Client: What surface of the target does the binder cover?

Consultant: A largely hydrophobic face formed by beta strands, with polar and charged residues around its rim. The target is a metallo-beta-lactamase domain-containing protein from Phocaeicola vulgatus, and the design is an 85-residue minibinder.

Client: The target sequence is MHAILNTFKSGVGDCVFMRLIKDDATFSIMIDCGKYTPEINLFIKEKLHKHIDLLIVTHIDDDHINGVCEMLIAMPEITIGKIFYNCYQLLSGEGAF

The starting binder is RRIIIIELSNEDDRDTEVVDPDDDRPVNEGDLDLPPPRDLPFGNPEVVRLDRRRGPDREETTIVFEFTDGDDRQTFRLRIIRIRQ

Predicted complex (target, then binder):
């Protein structure tokens, strides 16, 4: 199994894609999106065929999630297998949690 | 200026890429233009850990994935390190 990494300029944030490839199978992962750009849109259309197996949102702030909202508006036909977002486990130190 | 370091690792291998996010070049070419397969030879990866560490000039996100390949469980780790200069 090997991975292909693609990173895109996404406003003040970034947008990272990873494709896990084993034999003829591919598993696509999208990590964050601060701003949804034409380059990201073209990549999802042509290389991911409008499908993302796993979407990871590492922050709930605008620098990491705003582009995801824009993507859903711009490409309403997109299919997403699973979404993982950080609720409160990151460094929360929520001893008081 | 920002620099992004992306490290993907597992038990045996480590791959590291240094990226300038202000660079306009998209990176993905030369791959086969095949539709993604629906039947994976491995179980779907699960995120089992997501950690973030933020300093004054550096932010590090660590994501650990776990998946099944046959009867074996395998893990790998993605680190995204954002450095401001």
């Amino acid at each position: 199994m090997h991975a292909i990494l693609n990173t895109f300029k996404s406003g003040v944030g970034d947008c990272v894609f990873m494709r896990l490839i084993k034999d003829d199978a591919t598993f696509s992962i999208m990590i964050d999106c601060g701003k949804y750009t034409p380059e990201i849109n073209l990549f999802i259309k042509e290389k991911l065929h409008k499908h993302i197996d796993l979407l990871i949102v590492t922050h709930i702030d605008d620098d990491h999630i705003n582009g995801v909202c824009e993507m859903l508006i711009a490409m309403p036909e997109i299919t997403i297998g699973k979404i993982f977002y950080n609720c409160y486990q990151l460094l929360s130190g929520e001893g008081a949690f | 200026r920002r620099i992004i370091i992306i490290e993907l690792s597992n038990e045996d291998d480590r791959d590291t890429e240094v990226v300038d996010p202000d660079d306009d070049r998209p990176v993905n070419e030369g791959d086969l233009d095949l539709p993604p397969p629906r039947d994976l030879p491995f179980g779907n990866p699960e995120v089992v850990r997501l950690d973030r560490r933020r300093g004054p000039d550096r932010e590090e996100t660590t994501i650990v994935f776990e998946f099944t390949d046959g009867d074996d469980r395998q893990t790998f780790r993605l680190r995204i390190i954002r450095i401001r200069q």

Consultant: Every structure and binding effect here is predicted by computation rather than measured in a laboratory. Each round is compared with the parent sequence, the best design up to that point.

Client: Round 1 makes the binder replacements L34N and V47L. What happens?

Consultant: L34, in strand 3, has no steady contact, while V47, in strand 4, packs against target I56 and F84. The pair is predicted to be neutral, so the parent sequence stays. N34 grazes target H49, and L47 keeps only F84. The binder shifts and loses some other packing, so the longer side chain seems to offer no better fit.

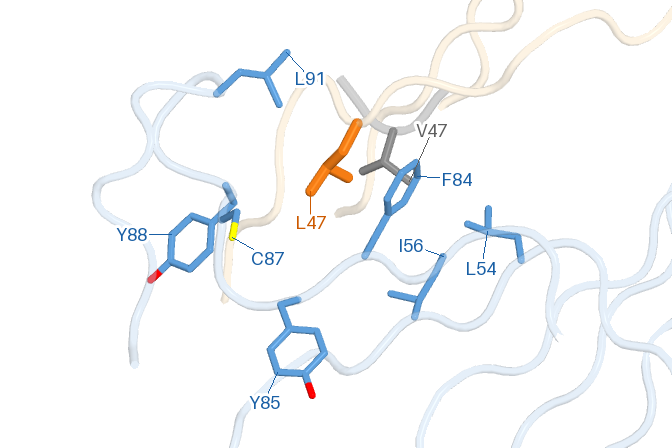
V47L near target L54, I56 and F84, with the old side chain gray, the new one orange and target residues blue. Throughout, dashed lines are the polar contacts of just the one model drawn; only those that persist from model to model count as bonds in the text.

Client: What about D22W with I80W in round 2?

Consultant: D22, in strand 2, brushes target K9, and I80, in strand 6, rests on target I31. This design is predicted to bind worse and is dropped. No reliable pose emerges. Tryptophan may be too bulky at position 80, but either replacement could be responsible.

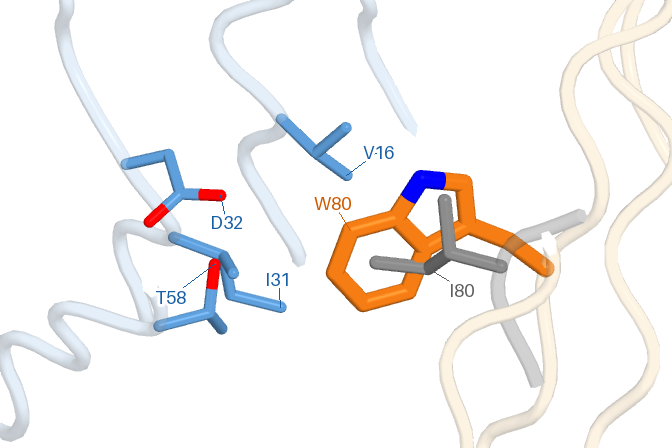
I80W with target V16, I31, D32 and T58.

Client: Round 3 tries L78F alone.

Consultant: L78, in strand 6, lies against target M18. No change in binding is predicted, and leucine stays. The ring reaches both M18 and target I31, but the pose moves and binder F65 loses target I56, perhaps cancelling the gain.

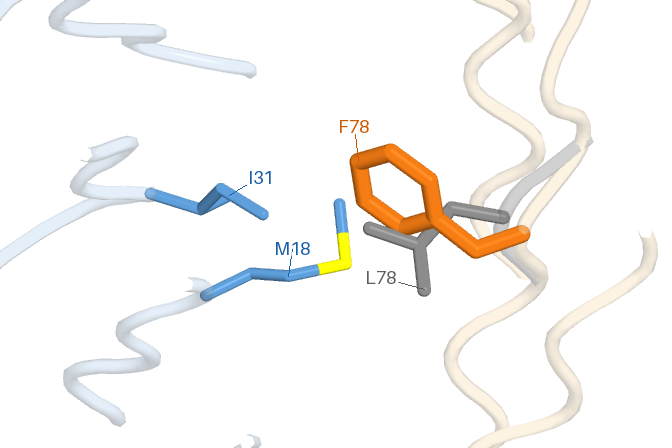
L78F with target M18 and I31.

Client: And E17P with I63N in round 4?

Consultant: E17, in strand 2, only skims target L5, whereas I63, in strand 5, packs on target I31 and I56. The pair is predicted to be strongly deleterious and is discarded. There is no trustworthy pose to inspect. Proline can disrupt a strand, and asparagine puts a polar amide against a greasy patch, so both are plausible causes.

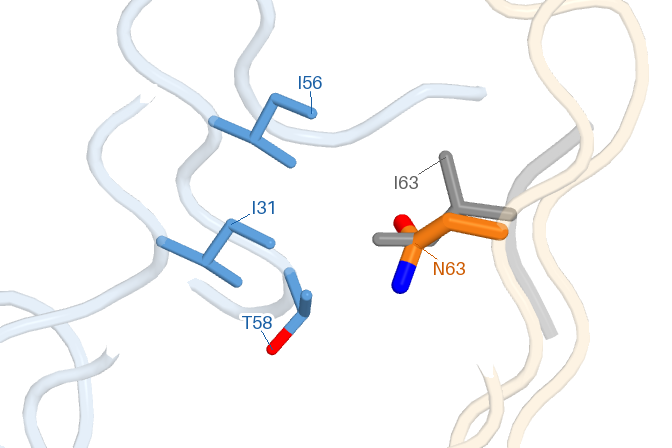
I63N with target I31, I56 and T58.

Client: Round 5 brings in two tyrosines, R38Y and T61Y.

Consultant: R38 sits in a loop without a steady partner, and T61, in strand 5, touches target T58. Predicted binding is about the same, so neither is kept. Y38 finds no partner, while Y61 retains T58 and hydrogen-bonds to target H64. The pose shifts and adds contacts with target K9 and E39, yet these bring no evident benefit.

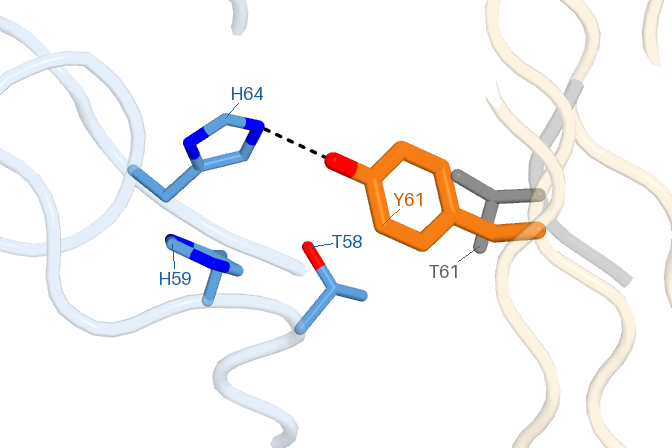
T61Y with target T58, H59 and H64.

Client: Round 6 pairs R38Y with E46Y.

Consultant: R38 is again unengaged, while E46, in strand 4, forms a salt bridge with target K82. The predicted effect is neutral, leaving the parent sequence in place. Y38 grazes target K22, and Y46 has no lasting contact. The lost bridge may be dispensable, or offset by a new one between binder D22 and target K9.

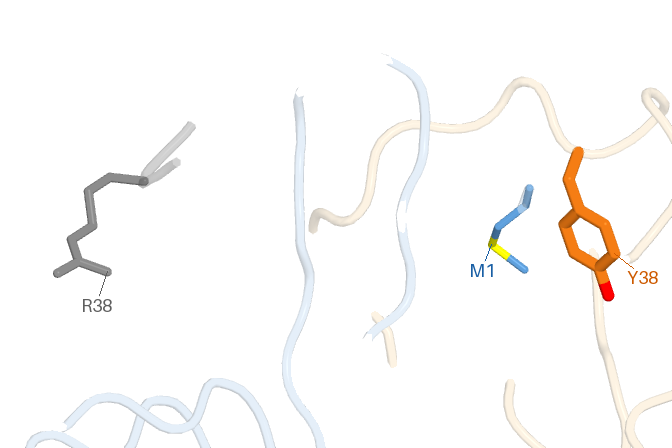
R38Y near target M1, with the old binder laid onto the new pose.

Client: How do L8K and P45K fare in round 7?

Consultant: L8, in strand 1, packs against target M18, and the loop residue P45 against target F27. Together the lysines are predicted to weaken binding, and both are dropped. K45 still touches F27, but K8 leaves M18 and hydrogen-bonds to the backbone of target M1. Binder I80 also loses target I31. Lost hydrophobic packing is a likely cost, though removing proline could also loosen the loop.

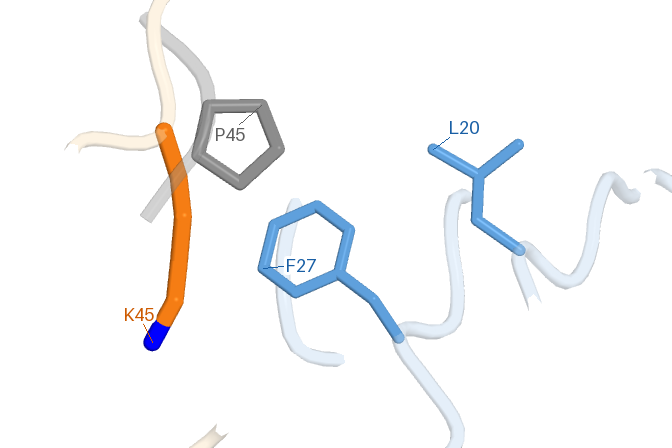
P45K with target L20 and F27.

Client: Round 8 is D31E with F76I.

Consultant: D31, in strand 3, has no stable contact, and F76, in strand 6, lightly touches target L20. These are predicted to be neutral and are not retained. E31 brushes target A3, and I76 packs on target M1. Strand 3 gains contacts with target T7 and F8, while binder R82 loses its salt bridge to target D32, possibly an even trade.

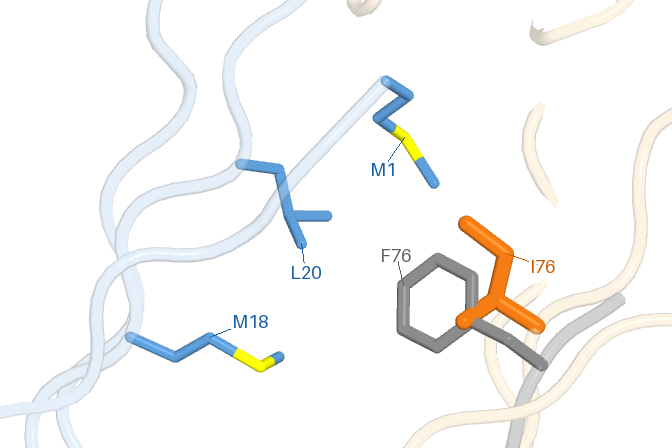
F76I with target M1, M18 and L20.

Client: What does D33V do in round 9?

Consultant: D33, also in strand 3, makes no steady contact. The replacement is predicted to strengthen binding and enters the parent sequence. V33 itself only grazes target M1 and H2, but binder V27 now packs on target F8, binder E29 on target I4, and binder N28 pairs its backbone with target T7. Valine favors strands far more than aspartate does, so it may steady this edge against the target's first strand. Similar contacts appear in round 8 without benefit, however, so they are not the whole explanation.

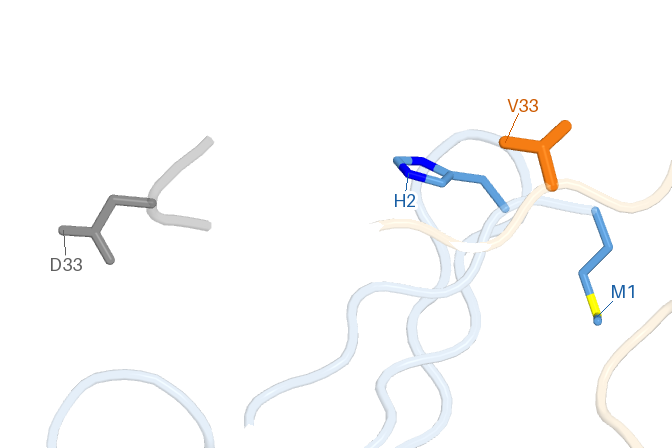
D33V near target M1 and H2, with the old binder laid onto the new pose.

Client: Round 10 tries L78A.

Consultant: L78 is the leucine resting on target M18. With alanine the binder is predicted to bind worse, so leucine remains. A78 hardly reaches M18, and binder L34 loses its backbone bond to target M1. Since phenylalanine is tolerated, this position seems to need a sizeable hydrophobic side chain.

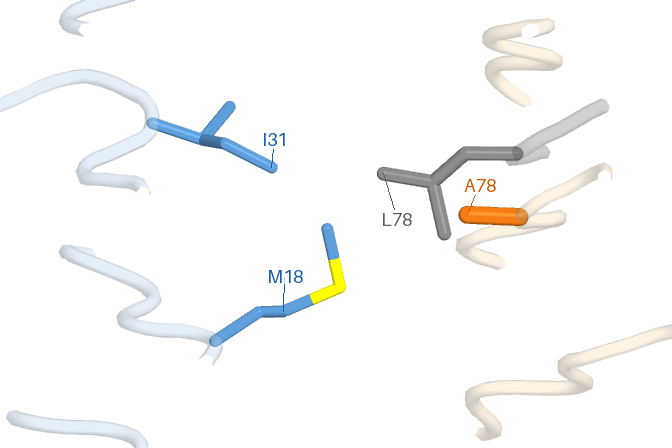
L78A with target M18 and I31.

Client: And I63S with F67L in round 11?

Consultant: Both lie in strand 5, I63 against target I31 and I56, and F67 against target L20 and F27. The combination is predicted to weaken binding greatly and is set aside. S63 barely reaches I56, L67 keeps only F27, and the strand 3 contacts gained in round 9 disappear. Shrinking both side chains probably leaves the hydrophobic face poorly covered, though their shares cannot be separated.

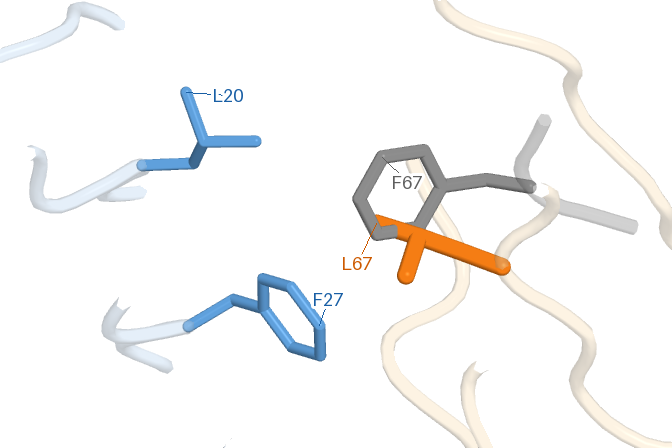
F67L with target L20 and F27.

Client: Round 12 combines G30A and L40I.

Consultant: G30, in strand 3, pairs its backbone with target L5, and the loop residue L40 now just skims target K22. The pair is predicted to be beneficial, and both are carried forward. A30 keeps the pairing, and the backbone of I40 hydrogen-bonds to K22. Binder L34 gains packing on target M1, and binder F65 on target L20. Alanine may stiffen the strand, but this round cannot assign the credit.

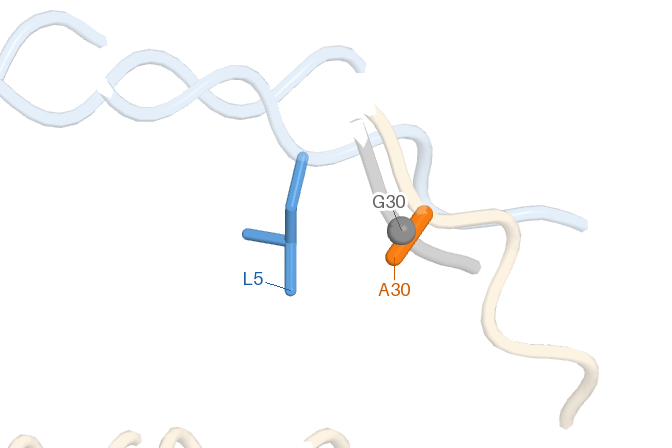
G30A with target L5.

Client: What of E46Y with I63R in round 13?

Consultant: E46 bridges to target K82, and I63 covers target I31 and I56. This variant is predicted to bind far worse and is not kept. No dependable pose results. E46Y is tolerated in round 6, so suspicion falls on I63R, which would push a long, charged side chain into a hydrophobic patch.

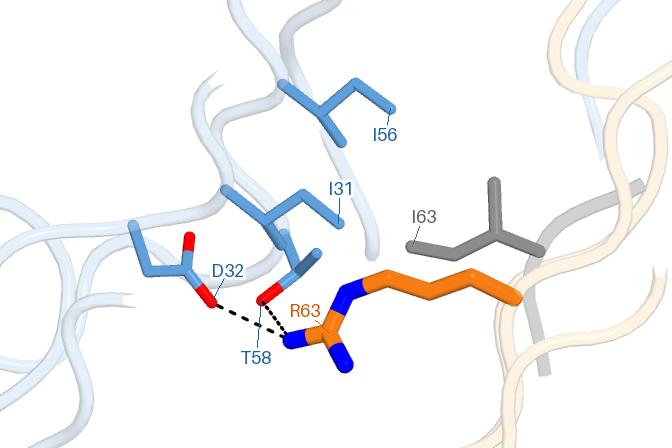
I63R with target I31, D32, I56 and T58.

Client: Round 14 is D23G by itself.

Consultant: D23 is a loop residue with no steady target contact. The replacement is predicted to be neutral, and the parent sequence stands. Glycine makes no contact either, consistent with a position outside the interface.

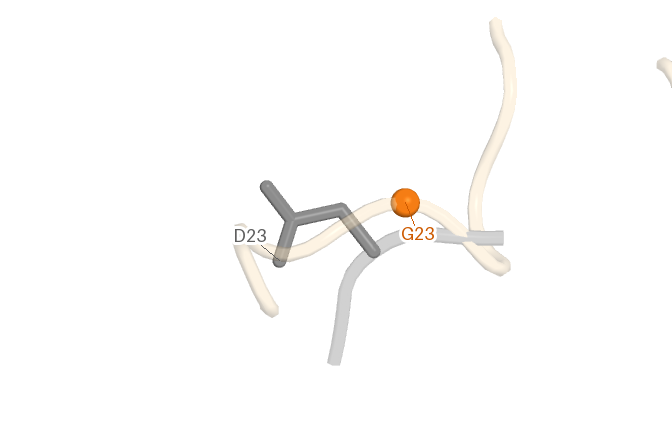
D23G, with no target residue close enough to be drawn.

Client: How about P21F and R25A in round 15?

Consultant: P21, in strand 2, brushes target K9, while R25, in a loop, has no regular partner. The design is predicted to bind better and becomes the parent sequence. F21 packs on target T7, and A25 stays unengaged. The ring's added coverage is a plausible cause, as is freeing the strand of a proline, but neither replacement is tried alone.

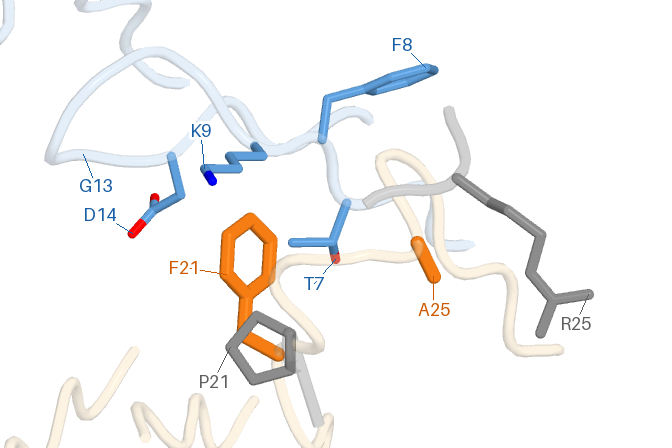
P21F and R25A with target T7, F8 and K9.

Client: Round 16 makes V27I and D31E.

Consultant: Both are in strand 3, where V27 packs on target F8, and D31 now touches and hydrogen-bonds to target H2. Binding is predicted to be essentially unchanged, so neither is adopted. I27 and E31 make the same contacts, suggesting that an extra carbon adds little when the chemistry is preserved.

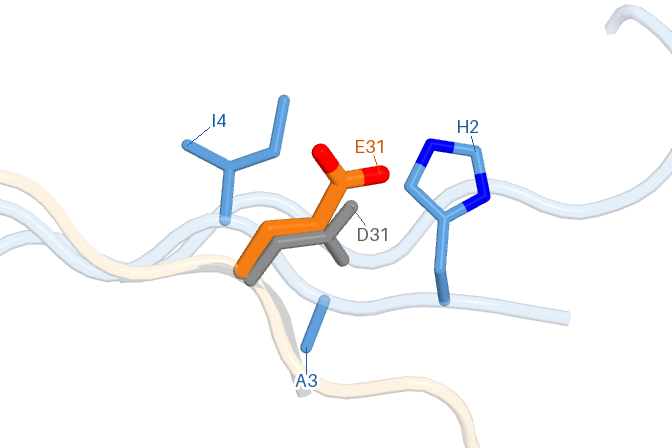
D31E with target H2, A3 and I4.

Client: Round 17 joins D23G to I83R.

Consultant: D23 now grazes target K9, and I83, in strand 6, has no steady contact. Together they are predicted to strengthen binding, and both are kept. G23 still grazes K9, R83 finds no partner, and binder L50 loses target N86, so the contacts do not explain the gain. D23G alone is neutral on an earlier parent sequence, which hints at I83R or the combination.

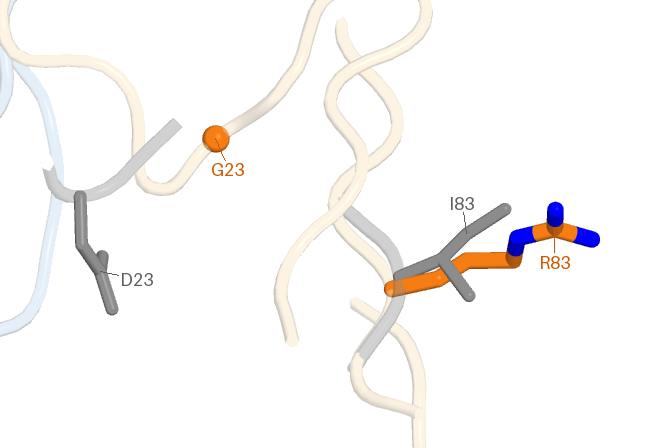
D23G and I83R, with the old binder laid onto the new pose and no target residue close enough to be drawn.

Client: What happens with E29D and I63N in round 18?

Consultant: E29, in strand 3, packs on target I4 and N6, hydrogen-bonds to N6 and forms a salt bridge with target R19. I63 sits on target I31 and I56. The predicted effect is severely deleterious, and the parent sequence is retained. The shorter D29 keeps only the hydrogen bond, and N63 loses I31. Both may contribute, although every design with a polar residue at 63 is predicted to bind far worse, each alongside a different second replacement.

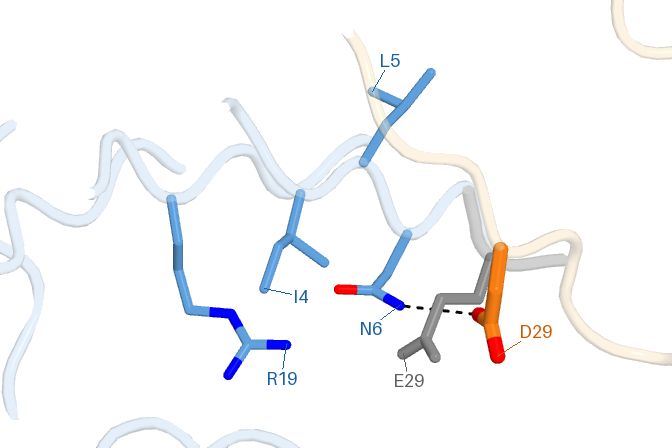
E29D with target I4, L5, N6 and R19.

Client: Round 19 tries the reversion I40L.

Consultant: I40 hydrogen-bonds through its backbone to target K22. Restoring leucine is predicted to be neutral, so isoleucine stays. L40 makes the same bond, as suits a backbone interaction, while a few contacts elsewhere come and go. This suggests that G30A supplies the gain in round 12.

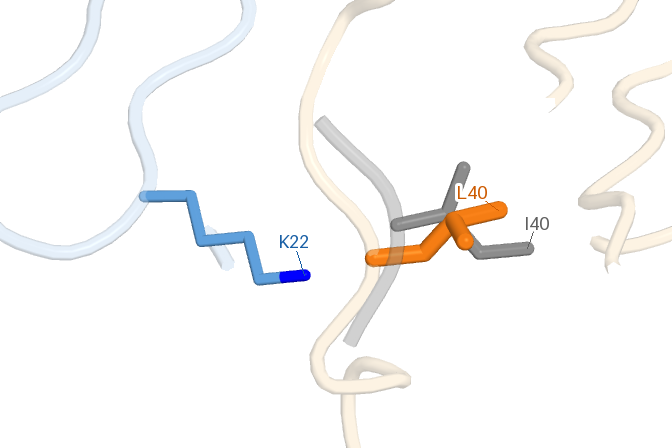
I40L with target K22.

Client: Which design is best overall?

Consultant: The one from round 17, carrying P21F, D23G, R25A, G30A, D33V, L40I and I83R. It is predicted to bind far better than the start, with a confidently modelled interface. Its sequence is RRIIIIELSNEDDRDTEVVDFDGDAPVNEADLVLPPPRDIPFGNPEVVRLDRRRGPDREETTIVFEFTDGDDRQTFRLRIIRRRQ

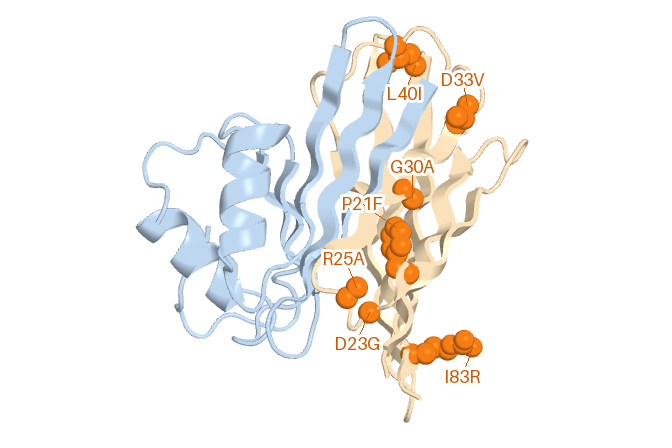
The final complex, with the target pale blue, the binder pale orange and side chains that differ from the start as orange spheres.

Client: So what does this target want from a binder?

Consultant: The predictions favor a well-filled hydrophobic center. Binder I63 covers target I31 and I56, L8 and L78 cover target M18, F65 and F67 cover target L20, and I80 meets target V16 and I31. Around them, binder F42 and P45 rest on target F27, and V47 and L50 on target F84.

They also favor an edge strand that pairs with the target's first strand through binder positions 28, 30, 32 and 34, helped by valine at 33 and probably alanine at 30. Nearby, binder F21 covers target L5 and T7, and V27 meets target F8. Charges suit the rim, where binder E29 reaches target R19, and binder R2 and R82 reach target D14.

The main things to avoid are polar or charged residues at binder position 63 and a very small side chain at 78. Lysines at 8 and 45, tryptophans at 22 and 80, proline at 17 and smaller residues at 29 and 67 are also suspect, though each is seen only in a pair.